The target was the cysteine-rich CPCC protein of Gammaproteobacteria, or possibly one domain of it. Its site combined strands, loops and a helical stretch, and presented both aromatic and charged side chains to a nanobody binder.

Target sequence: MFLDMREESRTVECPCCGYICLKSGEYGEICQICYWEYDEEVEFRGTNPSVLNHGLTLIEARNNFDQFGACEERLVQYCLPPEARKEYKHVSET

Starting nanobody: QVQLQESGGGSVQAGGSLKLSCAASGRTSRIAVMGWFRQAPGQDREFVATIKRNGNTDYADSVKGRFTISRDNAKNTGYLQMNSLKPEDTAVYYCAAGRPPRYGGDIEYDYWGQGTQVTVSS

Structure prediction before any mutation:
């Protein structure tokens, strides 16, 4: 019971992968699905480099997620496996 | 901002089994890797096992085939199943949690539990 409430409190979209998988969307929250570290300063258009993500732009991260399943290829092994993503809704489904 | 709590330690005779648990709380999104380390009296802390969020594992040679690390990502809990225990496995076992290397290095274990004693009698 205690832990089930935490899964249901995830209401914030990850701007990289599009899954509604973040708890608060606070600066520096890490997406478990694609490993994007939330950086509200790069939200607009996604062309600005993110300091929290080693200079990666959101556009680059989205392309990497489409290609590899993580915001950077080297991080795939630190992300939830693809079958675990079905526990989360994607913004295309809402 | 991550807290780790170990449980499941105790005493067992050689050849026996124990299962350790490590419950994580706090900003658990930062936990990409969970690991187990151990320290026997008078020795340095040594690596035992690690598991990444995708399920990939690695083990010290001294425990391969006897120990199995696992994790439940939904519960933010890691486990170490220890079988065929030997007196040489006697140590304080520490759970650790960390992040991928940012610049191409070793995994950074930022968070540590208090440790749980495992004692194996002959």
């Amino acid at each position: 019971m205690f832990l089930d409430m935490r899964e249901e409190s995830r209401t914030v979209e990850c701007p990289c992968c599009g899954y509604i998988c973040l708890k608060s969307g606070e600066y520096g929250e890490i997406c478990q699905i694609c490993y994007w570290e939330y950086d509200e300063e790069v939200e607009f258009r996604g062309t600005n480099p993110s300091v929290l993500n080693h200079g990666l732009t959101l556009i680059e991260a989205r392309n990497n997620f489409d290609q590899f399943g993580a915001c950077e290829e080297r991080l795939v092994q630190y992300c939830l496996p693809p079958e675990a993503r079905k526990e989360y809704k994607h913004v295309s489904e809402t | 901002q991550v807290q780790l709590q170990e449980s499941g330690g105790g005493s067992v005779q050689a050849g026996g089994s124990l299962k350790l648990s490590c419950a994580a709380s706090g900003r658990t999104s930062r936990i990409a890797v969970m690991g187990w380390f151990r320290q026997a009296p008078g020795q340095d802390r040594e690596f035992v096992a690690t598991i990444k969020r995708n399920g990939n594992t690695d083990y010290a040679d001294s425990v391969k085939g006897r120990f199995t690390i696992s994790r439940d990502n939904a519960k933010n809990t890691g486990y170490l199943q220890m079988n065929s225990l030997k007196p040489e496995d006697t140590a304080v076992y520490y759970c650790a949690a960390g992040r991928p290397p940012r610049y191409g290095g070793d995994i950074e274990y930022d968070y540590w539990g208090q440790g749980t004693q495992v004692t194996v009698s002959s």

Nothing was measured experimentally; all structures and binding effects were computational predictions. Residues are numbered sequentially along each chain, not by an antibody scheme. Every substitution was made in the nanobody, and each round was compared with the baseline, the best design up to that point.

Round 1 introduced Ala32Leu/Arg102Tyr. Ala32 in CDR1 had rested against target Tyr35 and Tyr78, while Arg102 in CDR3 hydrogen-bonded to target His54. Following these substitutions, the target was predicted to be bound far worse than by the baseline. No reliable binding arrangement emerged. Leucine may have crowded the tyrosines, although either change could have been responsible.

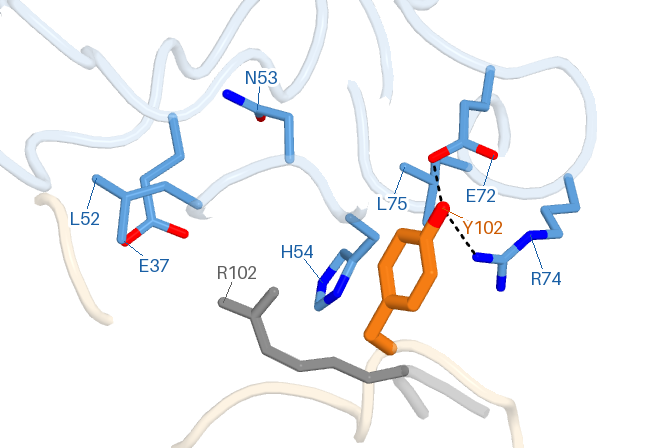
Arg102Tyr near target His54 and Arg74, with the old side chain gray, the new one orange and target residues blue. These views use one predicted model apiece and draw its polar contacts as dashes; the text counts only contacts that most of the models share.

Round 2 tested Arg53Gly/Pro100Ala. Arg53 in CDR2 had lain against target Gln32, Tyr78, Cys79 and Leu80, hydrogen-bonding to the Tyr78 backbone; Pro100 in CDR3 touched target Tyr35, Leu75 and Tyr78. All told, the variant was expected to bind about as well, and the baseline stood. Gly53 only grazed the target, while Ala100 met both tyrosines and made a backbone hydrogen bond to Tyr35. The nanobody shifted, and new hydrogen bonds from CDR1 to the target backbone perhaps offset the lost contacts.

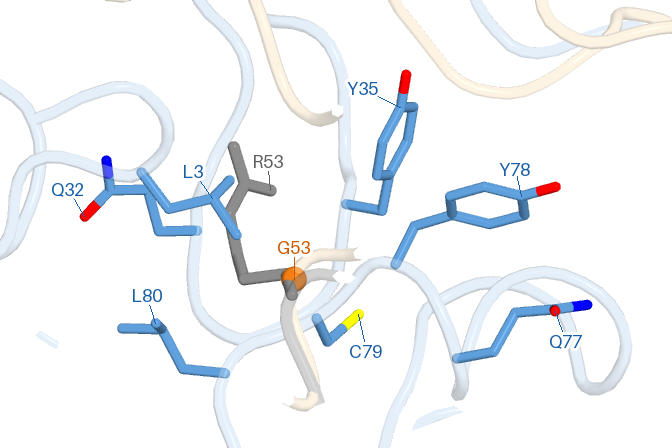
Arg53Gly beside target Gln32, Tyr78, Cys79 and Leu80.

Round 3 made Ser29Tyr/Asn54Ser. Ser29 in CDR1 had touched target Ile30, and Asn54 in CDR2 shared a backbone hydrogen bond with target Gln77. Our model suggested that the pair enhanced recognition, and it became the baseline. Tyr29 spread across target Glu26, Gly28, Glu29 and Ile30, hydrogen-bonding to Glu26. Ser54 paired its backbone with both Gln77 and Cys79 of the target, although binder Arg30 lost its salt bridge to target Glu37. Either the broader packing or the added backbone pairing could have supplied the gain.

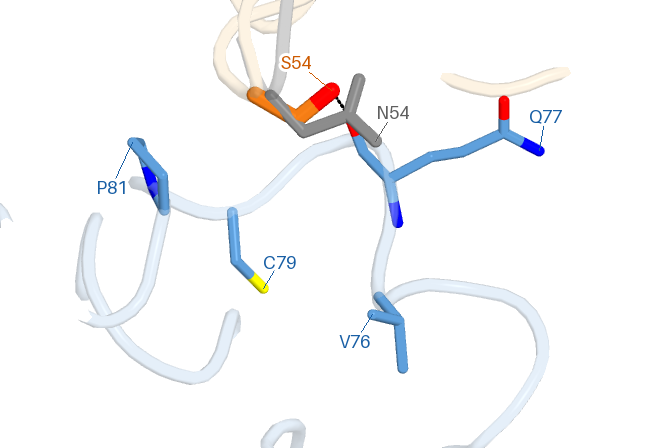
Asn54Ser beside target Gln77 and Cys79.

Round 4 combined Tyr29Ser/Lys52Asn/Arg53His. Tyr29 had covered the patch around target Glu29, Lys52 in CDR2 hydrogen-bonded to target Gln77 and leaned on Tyr78, and Arg53 also met that tyrosine. Following these substitutions, predicted binding was far worse. The nanobody could not be placed with confidence, possibly because shortening neighboring CDR2 side chains withdrew support from target Tyr78.

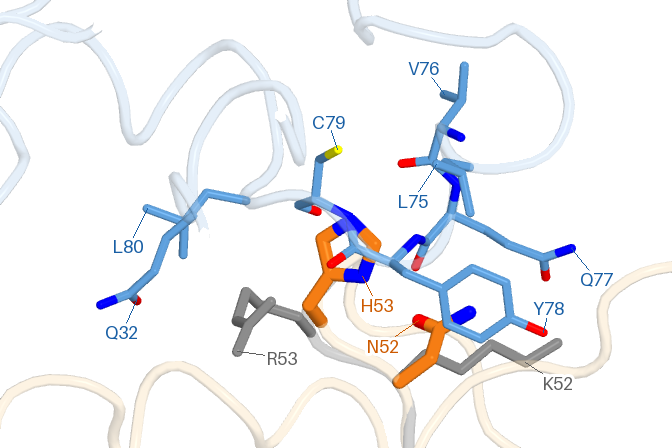
Arg53His and Lys52Asn, overlaid on the baseline pose, near target Gln77 and Tyr78.

Round 5 examined Ser54Asp/Ile107Leu. Ser54 had paired with the target backbone, whereas Ile107 in CDR3 only brushed target Tyr78. All told, the variant was computed to bind much more weakly, and it yielded no convincing complex. A carboxylate is poorly suited to sit near backbone carbonyls, which made Asp54 the likelier, though unproven, cause.

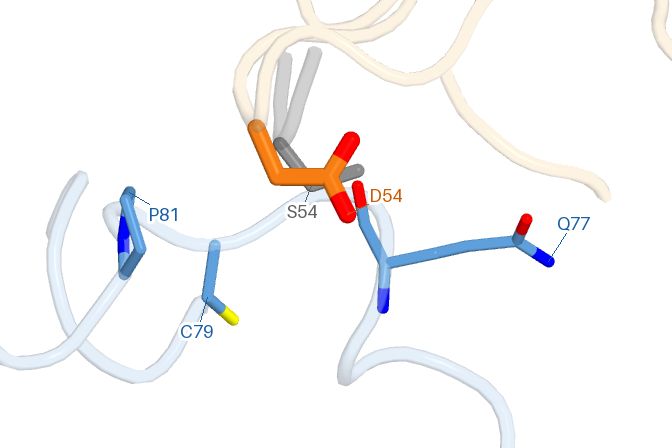
Ser54Asp near target Gln77, Cys79 and Pro81.

Round 6 introduced Arg27Asn/Ser54Thr. Arg27 in CDR1 had formed a salt bridge with target Glu26, and Ser54 sat against target Gln77. Our model suggested that the pair greatly hindered recognition, leaving the binding geometry uncertain. Threonine's extra methyl group may have disturbed the backbone pairing, but its effect was not separated from the loss of arginine.

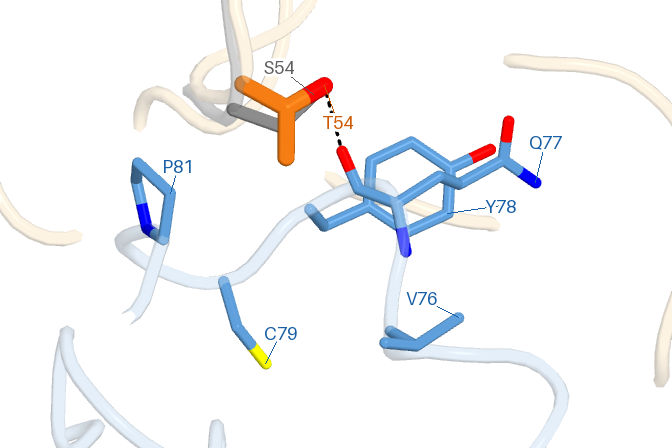
Ser54Thr near target Gln77, Tyr78 and Cys79.

Round 7 tested Lys52Ser alone, replacing the side chain that met target Gln77 and Tyr78. Following this substitution, the target was expected to be bound far less well. No dependable pose was found. Serine was probably too short to reproduce lysine's combination of a hydrocarbon stem for packing and a terminal amine for hydrogen bonding.

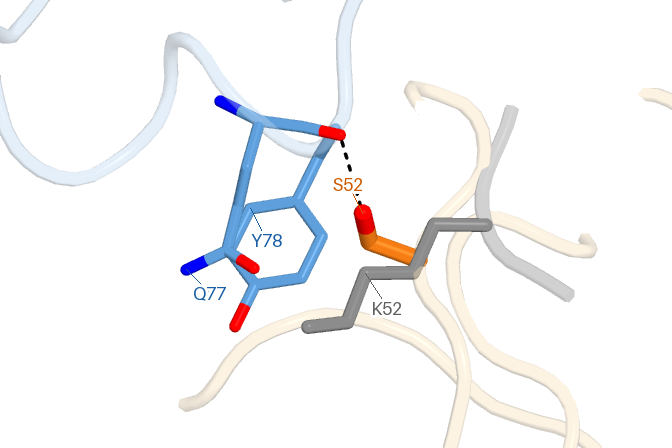
Lys52Ser beside target Gln77 and Tyr78.

Round 8 made Tyr29Ser/Arg53Glu. Tyr29 had hydrogen-bonded to target Glu26, and Arg53 to the backbone of target Tyr78. All told, the variant was predicted to bind far more weakly, with no well-defined interface. Glutamate could not donate arginine's hydrogen bond and may have been repelled by this acidic target, though removing the binder's tyrosine could also have mattered.

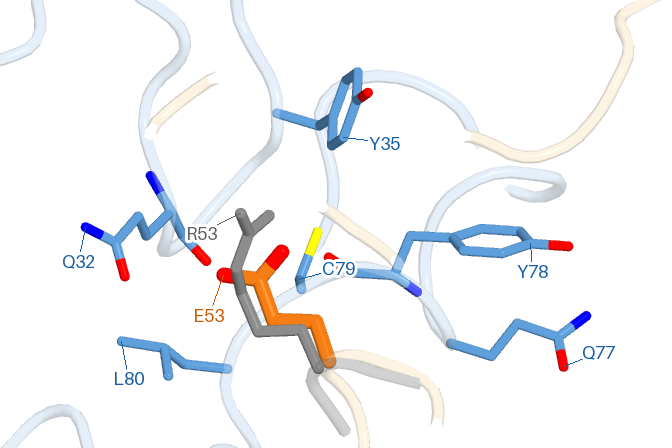
Arg53Glu, overlaid on the baseline pose, near target Gln32, Tyr78 and Leu80.

Round 9 examined Lys52Glu, reversing the charge of the residue that contacted target Gln77 and Tyr78. Our model suggested that this severely hindered recognition, and no contacts could be assigned reliably. Taken with the serine result, this implied that the position needed lysine's reach, its positive charge, or both.

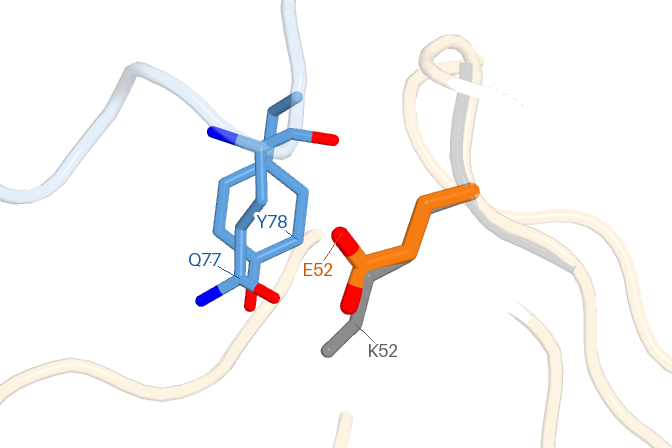
Lys52Glu, overlaid on the baseline pose, beside target Gln77 and Tyr78.

Round 10 introduced Val33Thr in CDR1, where valine had nestled against target Tyr78. Following this substitution, modelled binding was far worse, and no credible complex formed. Threonine nearly matches valine in shape but replaces a methyl group with a hydroxyl, so the contact probably depended on nonpolar character.

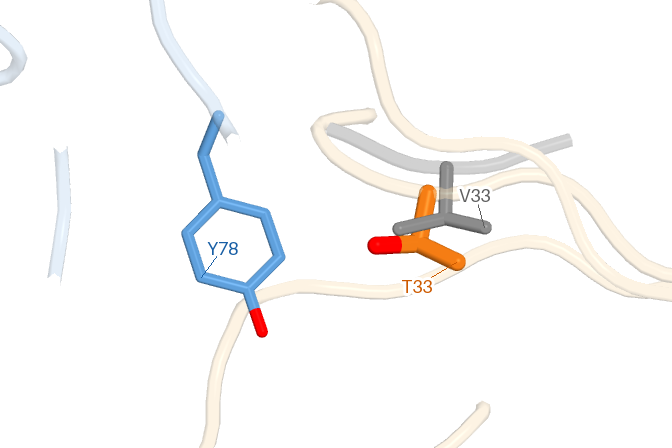
Val33Thr beside target Tyr78.

Round 11 tested Ala32Pro at the contact with target Tyr35 and Tyr78. All told, the variant was expected to bind much more weakly. Pro32 still met both rings, but binder Tyr29 lost its hold on target Glu26, and binder Pro101 parted from target Tyr78. Proline's constrained backbone may have distorted CDR1 and disturbed contacts at a distance.

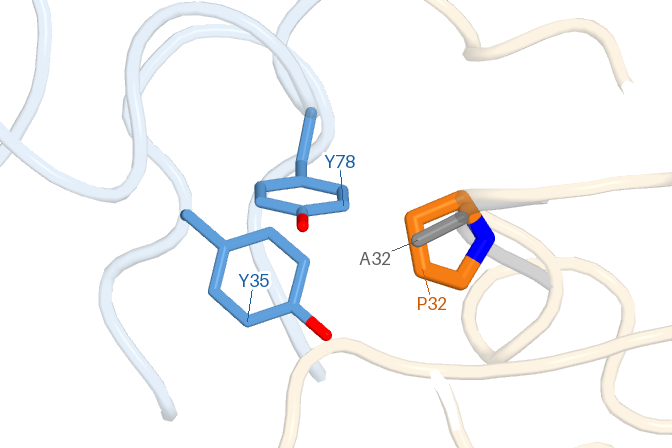
Ala32Pro beside target Tyr35 and Tyr78.

Round 12 combined Tyr29Asn/Lys52Phe/Arg53Ser. Tyr29 had reached target Glu26 and Ile30, while Lys52 and Arg53 together covered target Gln77 through Leu80. Our model suggested that the combination sharply impaired recognition. It gave no trustworthy pose, plausibly because both long CDR2 hydrogen-bond donors were gone, although no single change could be blamed.

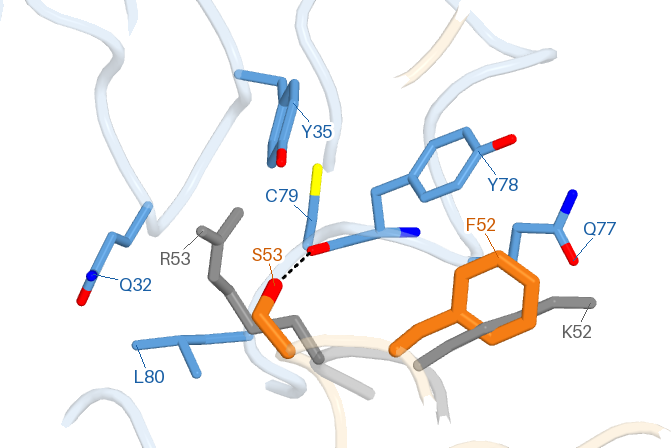
Arg53Ser and Lys52Phe near target Gln77, Tyr78 and Leu80.

Round 13 made Tyr29Arg, replacing the ring that lay across target Glu26, Gly28, Glu29 and Ile30. Following this substitution, the target was predicted to be bound far worse. Arg29 formed no salt bridge with the glutamates, instead touching target Gln32 and hydrogen-bonding to the backbone of target Cys21. Binder Arg27 also lost its bridge to target Glu26. The long new side chain apparently fitted the original patch poorly.

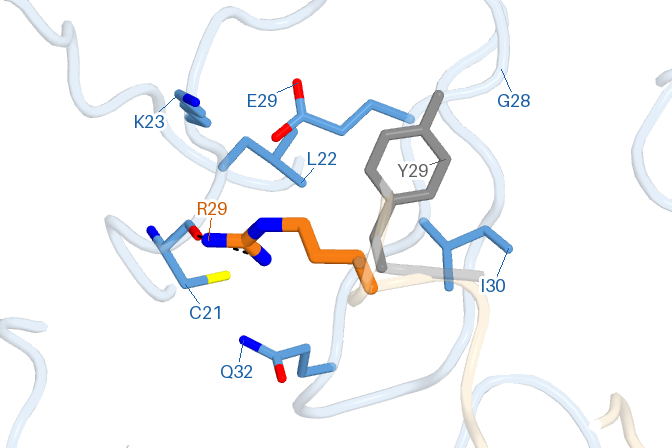
Tyr29Arg among target Cys21, Glu29, Ile30 and Gln32.

Round 14 examined Tyr29Asp, removing the same ring and its hydrogen bond to target Glu26. All told, the variant was computed to bind more strongly, and it became the baseline. Asp29 rested against target Glu29 and Ile30 and hydrogen-bonded to the Ile30 backbone. Binder Arg27 again lost its salt bridge, while binder Arg102 regained a hydrogen bond to target His54. A short acceptor suited to the backbone seemed to matter more than the nearby negative charge.

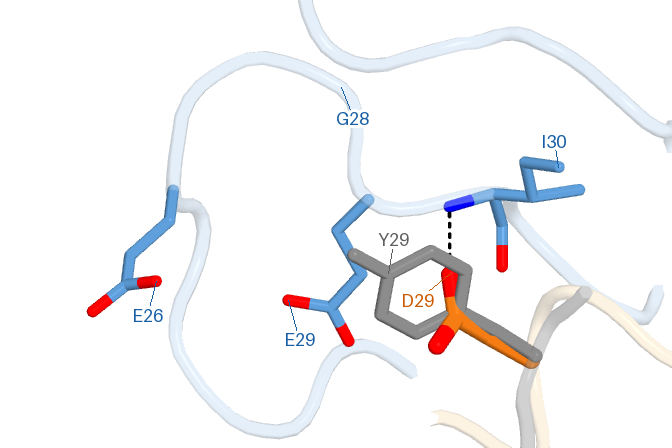
Tyr29Asp beside target Glu26, Gly28, Glu29 and Ile30.

Round 15 introduced Val33Asn/Lys52Ser/Arg53Ile at positions that had all contacted target Tyr78. Our model suggested that these changes greatly hindered recognition. Asn33 scarcely reached that tyrosine, Ser52 only hydrogen-bonded to the backbone of target Gln77, and Ile53 kept arginine's packing without its hydrogen bond. Binder Ser54 also lost its pairing with target Cys79. New salt bridges from binder Arg99 and Arg102 to target Glu37 apparently could not compensate for this loosened grip.

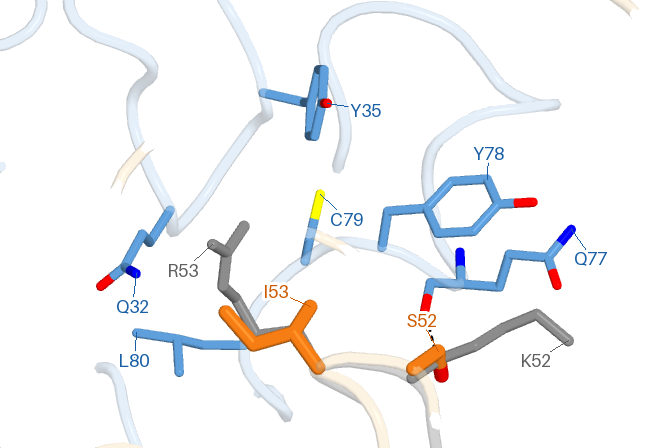
Arg53Ile and Lys52Ser near target Gln77, Tyr78 and Cys79.

Round 16 tested Pro100Arg/Pro101Gly/Arg102Trp. Both prolines had touched target Tyr78, the Pro101 backbone hydrogen-bonded to target Arg74, and Arg102 engaged target His54. Following these substitutions, expected binding was far worse, and the nanobody's placement was unresolved. Added bulk and a more flexible CDR3 were both possible causes.

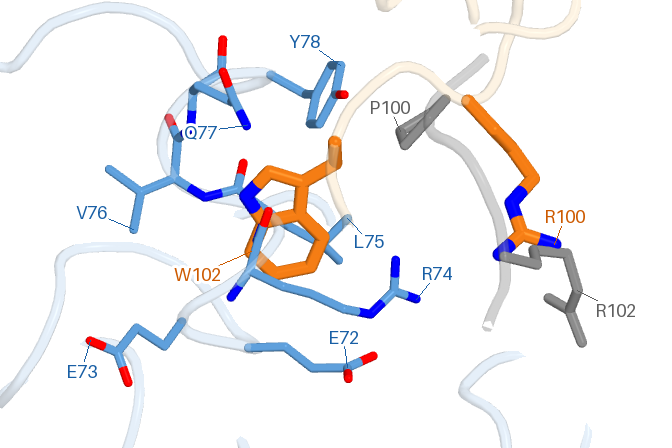
Arg102Trp and Pro100Arg, overlaid on the baseline pose, near target Arg74, Leu75 and Tyr78.

Round 17 made Arg53Lys, where arginine had contacted target Gln32 and Tyr78 through Leu80. All told, the variant was predicted to bind more weakly. Lys53 lost the Gln32 contact and the hydrogen bond to the Tyr78 backbone, and binder Asp29 no longer packed against target Ile30. Charge alone seemed insufficient in this pose; glycine had been tolerated earlier, but alongside Pro100Ala and a shift of the nanobody.

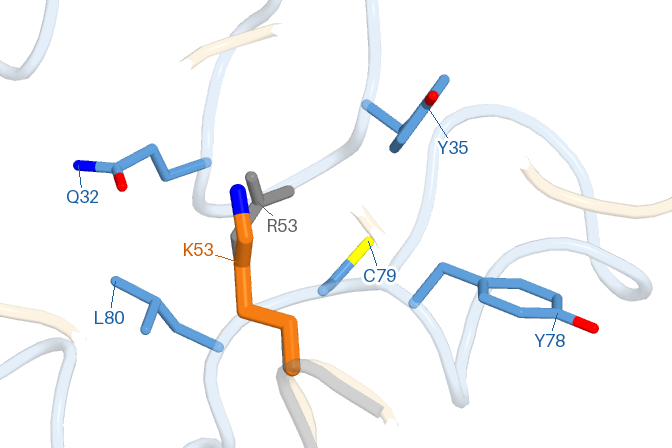
Arg53Lys beside target Gln32, Tyr78, Cys79 and Leu80.

Round 18 combined Pro101Ser/Arg102Asp/Gly104Ser. Pro101 had contacted target Arg74 and Tyr78, Arg102 met target His54, and Gly104 had no consistent partner. Our model suggested that the combination enhanced recognition, and it was carried forward. Asp102 kept the His54 interactions and added a salt bridge to target Arg74, which Ser101 only grazed; Ser104 made no lasting contact. Binder Arg99 gained packing against target Ile30 and a salt bridge to target Glu37, while binder Pro100 left target Tyr35 and Leu75. Better charge complementarity plausibly helped, though Asp102 was not tested alone.

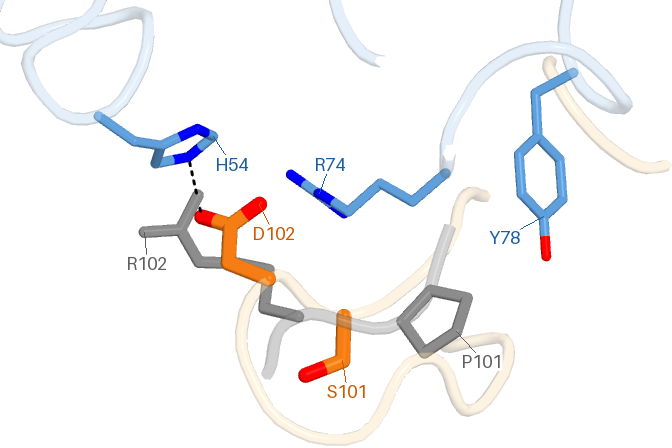
Arg102Asp and Pro101Ser near target His54, Arg74 and Tyr78.

The best design overall therefore carried Ser29Asp/Asn54Ser/Pro101Ser/Arg102Asp/Gly104Ser. It was predicted to bind far better than the starting nanobody, through a confidently modelled interface.

Final nanobody: QVQLQESGGGSVQAGGSLKLSCAASGRTDRIAVMGWFRQAPGQDREFVATIKRSGNTDYADSVKGRFTISRDNAKNTGYLQMNSLKPEDTAVYYCAAGRPSDYSGDIEYDYWGQGTQVTVSS

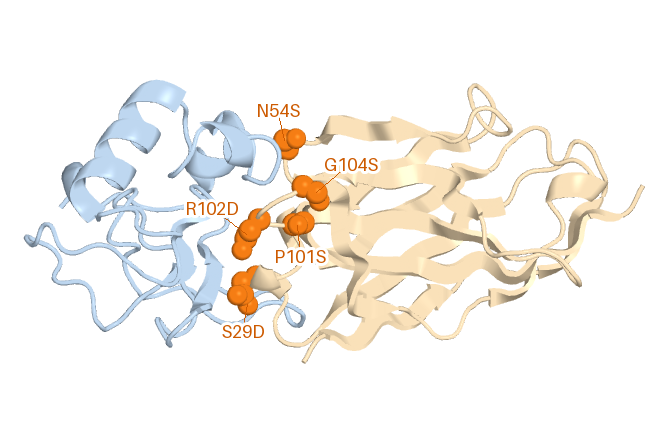
The final complex, with the target pale blue, the binder pale orange and side chains that differ from the start as orange spheres.

The predictions favored a binder that surrounded target Tyr78 with a small alanine at position 32, a nonpolar valine at 33, and the long, hydrogen-bonding Lys52 and Arg53, with Pro100 alongside. They also favored compact residues that engaged the target backbone: Asp29 at target Ile30 and, less certainly, Ser54 at target Gln77 and Cys79. In CDR3, the preferred design matched charges locally, with Asp102 facing target Arg74 and His54, and Arg99 facing target Glu37. The changes to avoid were arginine at binder position 29, proline at 32, polarity at 33, short or acidic residues at 52 and lysine at 53. Leucine at 32, aspartate or threonine at 54 and bulky replacements in CDR3 were also suspect, although these appeared only in combinations.